# Side-chain swaps in a minibinder against a Pseudokineococcus polyketide cyclase family protein

The target was a polyketide cyclase/dehydrase/lipid transport protein from Pseudokineococcus.

Target sequence: MRVVVEVVARRPAPVVWRHLTDWPWQSASIPLTRVLSTGPASFVGRTAVLGVGFDDPMDVVRRQDPTAGAPADGAREGVAVLAKRGSVVRGSAAVRVVPLTPGSCLVVWGEDVDVLPRRLPRALARPLDRLLAVPAWWGLRGVVVDMVRRVEAERPEPLEA

Starting minibinder: DYNVYVTSDLDEDSTVKVELYVDGDYAYVRVYVTYDGKTYEFKFKVDISGDQPISSSSDEIDGVNVFVIFFDGEFYVRVYKDDD

Structure prediction before any mutation:
């Protein structure tokens, strides 16, 4: 299953990036999920529904921080490539923060994941099929939009001069 | 033709070797991991067509795990051992 979401943020790329890559900060935007740091380049999304839960552990296999400014000034995009190594969700994700202007950027979030590995089809097939029936694009888009809105709701840095 | 970046959590005596063969929209990737005196061979078929944002494949032998990820024209190979 492959999905791509693109959302414009009205804040500088480094500001957006700092929040998105503070992995536990994502928790408030993901329903029923806590995101916990597990090491300098690893984190886990822990989701629980009605006493049934799963972990989505991730390793950061590439990280490139964005620079301030606009593309015309050579501003660099932020990139994080993730390996999703869990038993329920397994595959990869990429998060990009692409400068558009000094005060705006495009968040590009793509995933290539398998859900419900064959070793679990009997025990969890129906509940997880309902989660899979929700369009992955709509679910991911809702999360990313909420993250962007939370960044935009913070007061801008007053030292612009 | 392609850059391959390897990240491994295995001990410093371990080695990772990657062989890459490209045929059309697919890359056939072999990863050889030497760990604890044993050599493990992993074989992957990875979609490199560029029709998707990211493409990956993974496998595990005796707790030795390998991911192969294709992103932005480059390969990322992640190697680690289960805690058990």
């Amino acid at each position: 299953m492959r999905v791509v979401v693109e959302v414009v943020a009205r804040r500088p790329a480094p500001v957006v990036w700092r929040h998105l890559t503070d992995w536990p900060w994502q928790s408030a935007s993901i329903p029923l999920t806590r995101v916990l740091s597990t090491g300098p380049a690893s984190f886990v999304g822990r989701t629980a529904v009605l006493g049934v839960g799963f972990d989505d552990p991730m390793d950061v296999v590439r990280r490139q921080d964005p620079t301030a400014g606009a593309p015309a000034d050579g501003a660099r995009e932020g990139v994080a490539v993730l390996a999703k190594r869990g038993s329920v969700v397994r595959g990869s994700a990429a998060v990009r923060v692409v400068p558009l202007t000094p005060g705006s950027c495009l968040v590009v979030w793509g995933e290539d994941v398998d859900v419900l590995p064959r070793r679990l089809p009997r025990a969890l097939a129906r509940p997880l099929d309902r989660l899979l029936a929700v369009p992955a694009w709509w679910g991911l888009r809702g999360v990313v939009v909420d993250m962007v809105r939370r960044v935009e709701a913070e007061r801008p840095e007053p030292l612009e001069a | 033709d392609y850059n391959v970046y390897v990240t491994s959590d295995l001990d410093e005596d371990s080695t990772v070797k990657v062989e890459l063969y490209v045929d059309g929209d697919y890359a056939y990737v072999r990863v050889y991991v030497t760990y604890d005196g044993k050599t493990y061979e992993f074989k992957f078929k990875v979609d490199i067509s560029g029709d998707q944002p990211i493409s990956s494949s993974s496998d595990e032998i005796d707790g030795v795990n390998v991911f192969v990820i294709f992103f932005d024209g480059e390969f990322y190979v992640r190697v680690y051992k289960d805690d058990d």

All structures and effects on binding were computed, not measured.

## 1. S56→N

In the starting design, the first baseline, binder strand residue S56 hydrogen-bonded to target S92 and, through its backbone, to target D112. The swap S56→N was predicted to impair binding.

Asparagine kept both bonds, added others to target D112 and touched G91. Elsewhere, binder P53 lost target G110, and binder Y76 lost its hydrogen bond to target R62. The larger side chain may have shifted the binder at the expense of distant contacts.

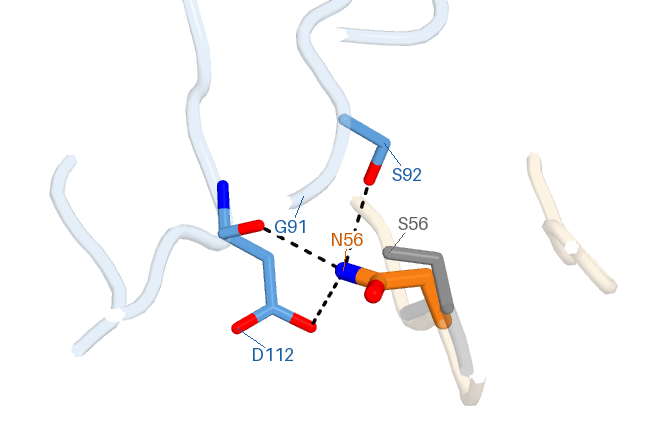
The S56→N swap near target G91, S92 and D112, with the old side chain in gray, the new one in orange and target residues in blue. Here and below, any dashes link polar atoms that lie close in one sampled model; the text counts only contacts that most of the models share.

## 2. I54→S and F67→V

Binder loop residue I54 lay against target S92, A93, A94, E111 and D112, while strand residue F67 covered target A83, K84, R85, R90 and G91. With serine and valine in their places, the modelled interface deteriorated sharply.

S54 made only a hydrogen bond to target S92, and V67 reached only target G91. Less buried nonpolar surface was the likely cause, though the share of each swap was unknown.

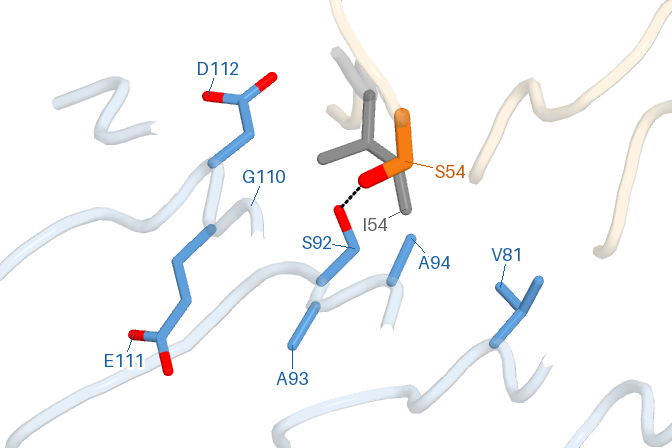
I54→S beside target S92, A93, A94, E111 and D112.

## 3. I69→W and R78→K

On adjacent binder strands, I69 touched target V81, A83 and S92, and R78 rested on target V61 while forming a salt bridge with D59. The calculation strongly disfavored the tryptophan and lysine pair.

The variant could not be placed reliably on the target, so no contacts explained the result. Tryptophan may have been too bulky, or lysine a poor substitute for arginine.

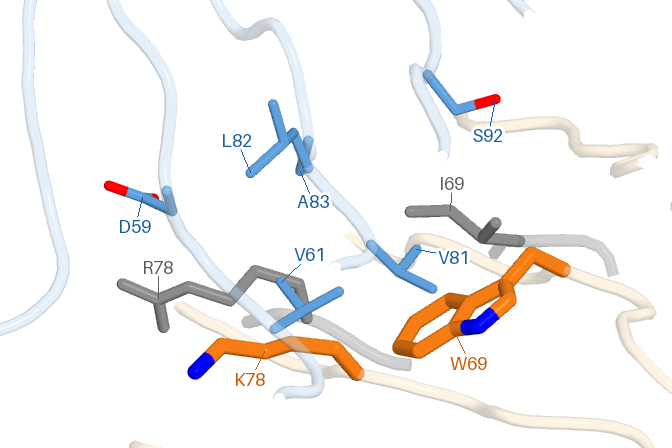
I69→W and R78→K with target D59, V61, V81, A83 and S92.

## 4. F67→M

Methionine replaced the binder ring that spanned target A83, K84, R85, R90 and G91. The swap was predicted to be tolerated but offered no clear gain, and the baseline kept F67.

M67 still touched target A83, R90 and G91. Binder S58 lost its hydrogen bond to target R90, while binder N65 and D82 gained polar contacts with target R118. A long nonpolar chain apparently did much of the ring's job, perhaps helped by those additions.

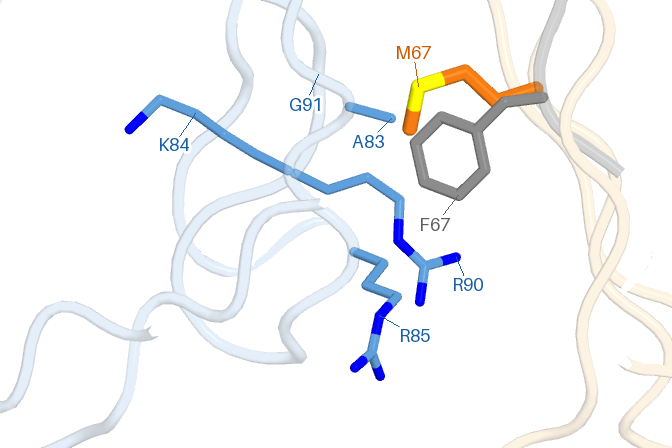
F67→M against target A83, K84, R85, R90 and G91.

## 5. I54→R and F71→Y

This variant changed binder I54, which sat over target S92 to A94, and strand residue F71, which contacted target V79, V81, A94 and R96. It was predicted to be severely damaging.

No trustworthy binding arrangement emerged. Both swaps put polar groups where nonpolar side chains had met the target, and burying either could have been costly.

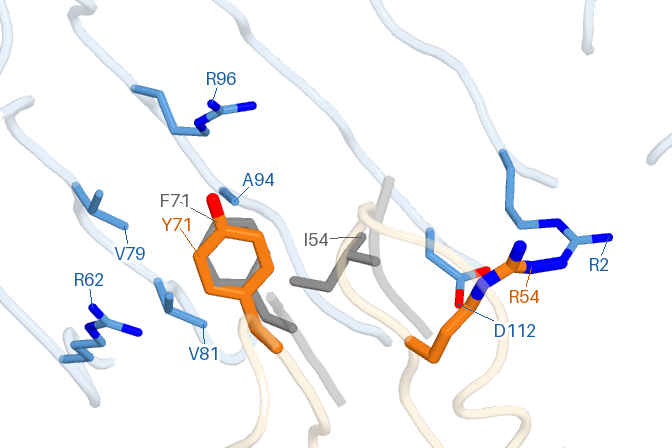
I54→R and F71→Y with target R2, V79, V81, A94, R96 and D112.

## 6. I69→T and F71→M

Binder I69 and F71 lay on one face of a strand, sharing target V81 and between them covering V79, A83 and A94. Swapping them for threonine and methionine was predicted to impair binding greatly.

The modelled complex was too uncertain for its contacts to be read. A smaller, more polar residue and the loss of a ring plausibly left this hydrophobic patch poorly covered.

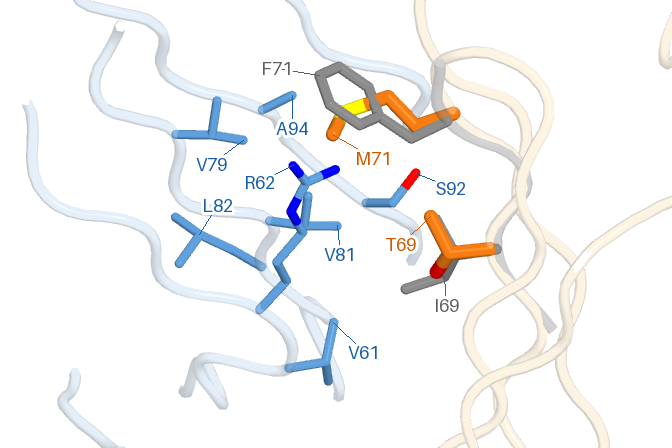
I69→T and F71→M, laid onto the baseline's pose, near target V79, V81, S92 and A94.

## 7. F67→Y and F71→V

Binder F67, which reached from target A83 to R90, became tyrosine, and F71, on target V79, V81, A94 and R96, became valine. The combination was heavily disfavored by the calculation.

Y67 hydrogen-bonded to target R90 and the backbone of K84, but no longer touched R85. V71 lost target V79 and R96, and binder D9 came near the like-charged target D59. The shrinkage at position 71 may have outweighed the new bonds, although neither swap was tested alone.

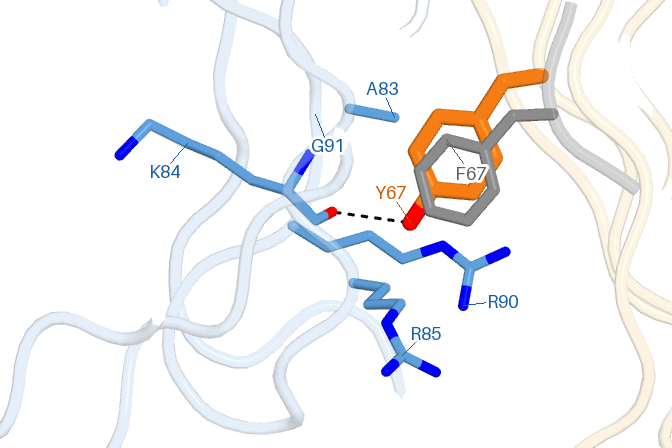
F67→Y among target A83, K84, R85, R90 and G91.

## 8. Y35→H and S58→Y

Of these two binder strand residues, Y35 had no lasting contact with the target, and S58 hydrogen-bonded to target R90. The modelled interface improved, and both swaps entered the baseline.

Y58 lay against target R90 and G91 and hydrogen-bonded to D114, while binder H35 made no stable contact. Binder Q52 gained a hydrogen bond to target R2, and binder N65 lost one to target R90. Tyrosine, offering both a broad ring and a polar tip, was the likelier contributor, but its effect was not isolated.

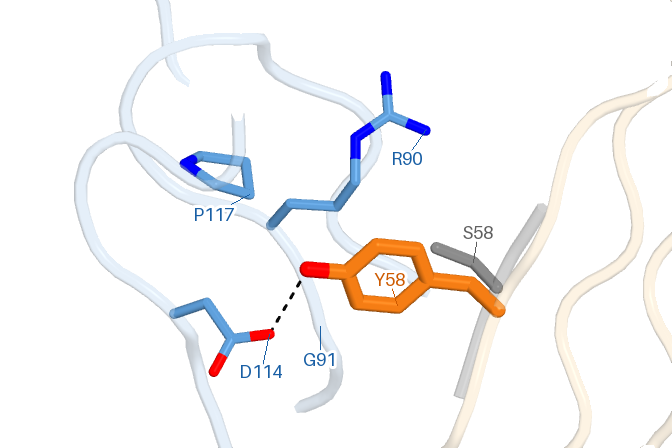
S58→Y next to target R90, G91, D114 and P117.

## 9. P53→L and I69→R

Binder loop residue P53 sat by target V4, and binder I69 by target V81, A83 and S92. Leucine and arginine at these positions were predicted to be very harmful.

The calculation found no dependable placement for the binder. A charge in the largely nonpolar site of I69 was a plausible cause, though a cost from losing the proline could not be excluded.

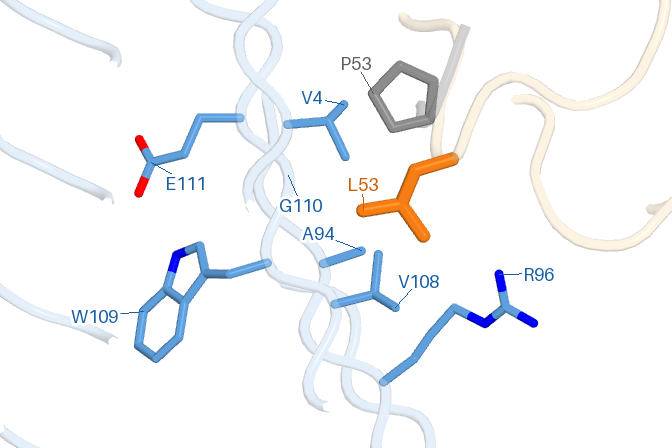
P53→L with target V4, A94, V108 and G110.

## 10. I54→L

Binder I54, in contact with target S92, A93, A94, E111 and D112, was exchanged for its isomer. This was predicted to be harmless but no better, so the baseline retained isoleucine.

Leucine touched the same residues and added a backbone hydrogen bond to target R2. The site seemed to accept either branching pattern in a nonpolar side chain of this size.

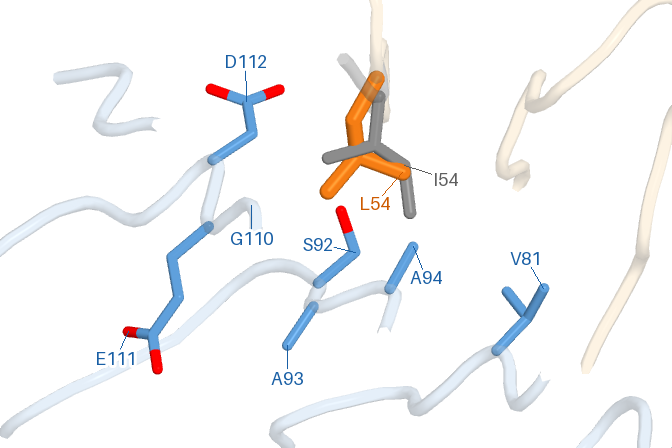
I54→L over target S92, A93, A94, E111 and D112.

## 11. V22→P and D47→E

Neither V22 nor D47, on separate binder strands, touched the target consistently. The two swaps together were predicted to be advantageous and were carried forward.

E47 formed a salt bridge with target R2, probably because glutamate reaches farther than aspartate. Binder N65 and Y80 also gained hydrogen bonds to target R90, and binder Y58 settled against target D114. P22 remained outside the interface. Proline usually disrupts strands, so it may simply have accompanied a useful swap.

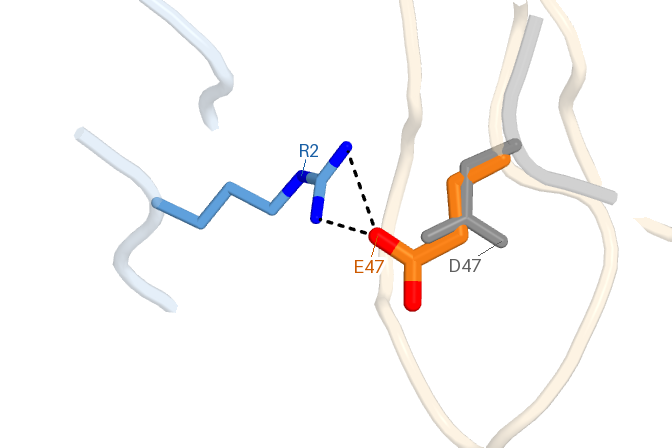
D47→E and target R2.

## 12. S55→K and I69→F

In the baseline, binder strand residue S55 hydrogen-bonded to target R2, and binder I69 still met target V81, A83 and S92. The modelled interface deteriorated markedly with lysine and phenylalanine.

K55 touched target R2 without the hydrogen bond, pairing two positive side chains. F69 traded target V81 for V61, and binder R78 lost target A83. Either the lost bond or crowding by the ring could have been responsible.

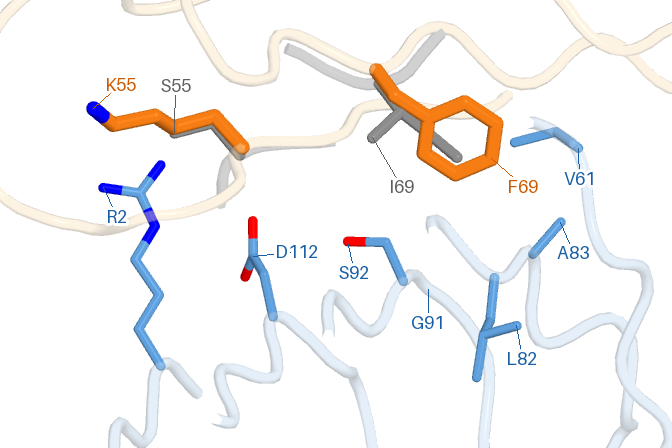
S55→K and I69→F with target R2, V61, A83 and S92.

## 13. P53→S and F67→L

Serine replaced binder P53, which touched target V4, and leucine replaced F67 over target A83, K84, R85, R90 and G91. The calculation disfavored this variant.

S53 held no persistent contact, and L67 retained only target A83 and G91. A salt bridge from binder E60 to target R118 also disappeared. Thinner packing at one or both swapped sites was the probable reason.

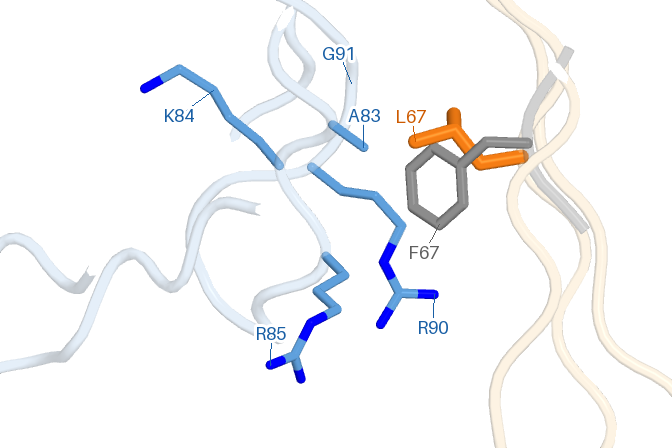
F67→L beside target A83, K84, R85, R90 and G91.

## 14. R78→N

Binder R78 ran along target V61 and A83 and paired its charge with D59. Asparagine here, with no other swap, was predicted to be highly damaging.

N78 touched target V61 and hydrogen-bonded to R85, but the salt bridge was gone. Binder D9 paired with target R85 while approaching the like-charged D59, and binder I69, F71 and Y76 each lost a nonpolar contact. Arginine appeared both to balance the target's charge and to keep its neighbors seated.

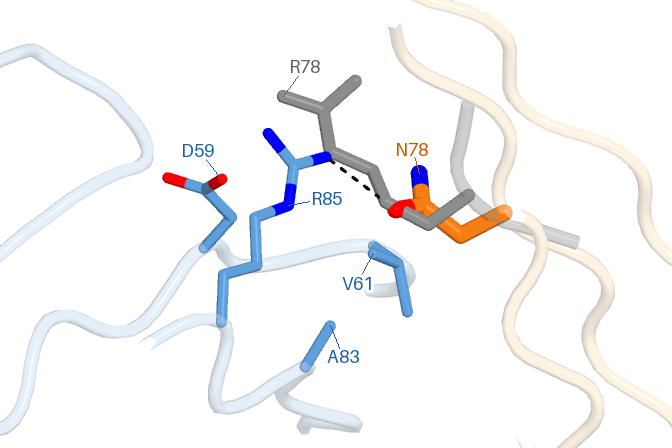
R78→N near target D59, V61, A83 and R85.

## 15. P53→F

Binder P53 touched only target V4 in the baseline. Swapping it for phenylalanine was predicted to improve binding, and the change was kept.

The ring extended across target V4, A94, V108 and G110. Binder D72 gained a salt bridge with target R96, while binder I54 lost target D112. Phenylalanine probably filled a hydrophobic patch that proline was too small to cover.

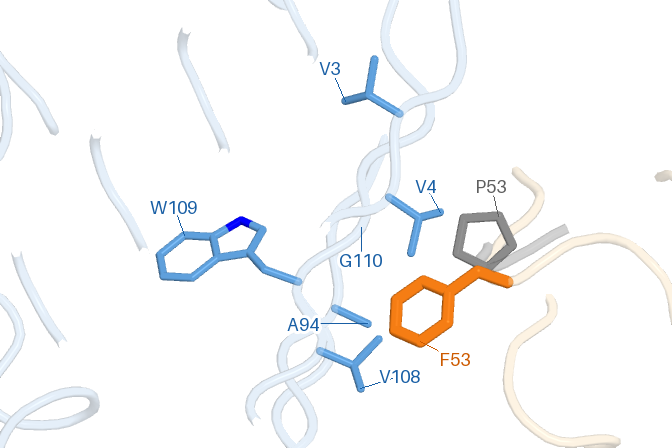
P53→F against target V4, A94, V108 and G110.

## The best design and what the target wants

Variant 15 was the best overall, with a modelled interface far better than the starting one. It carried V22→P, Y35→H, D47→E, P53→F and S58→Y.

Final sequence: DYNVYVTSDLDEDSTVKVELYPDGDYAYVRVYVTHDGKTYEFKFKVEISGDQFISSSYDEIDGVNVFVIFFDGEFYVRVYKDDD

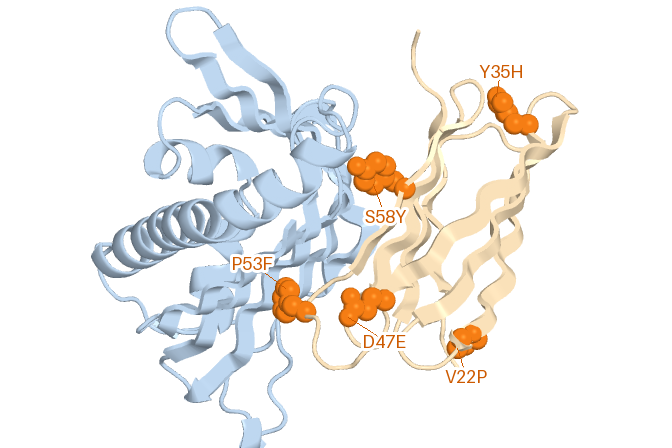
The final complex, with the target in pale blue, the binder in pale orange and side chains that differ from the start as orange spheres.

The predictions favored broad nonpolar cover of the target's strands by binder F53, I54, F67, I69 and F71. Leucine served equally at 54 and methionine at 67. Around this core, they favored arginine at 78 for target D59, and serine over asparagine at 56. Tyrosine at 58, by target R90 and D114, and glutamate at 47, by target R2, also appeared in favored variants, each alongside a swap outside the interface.

The calculations argued against removing R78, and against variants that shrank the core residues, put charges among them or placed an aromatic ring at 69. Every variant altering I69 or F71 fared much worse, though each contained two swaps. Extra hydrogen bonds did not reliably improve predicted binding when packing was lost elsewhere.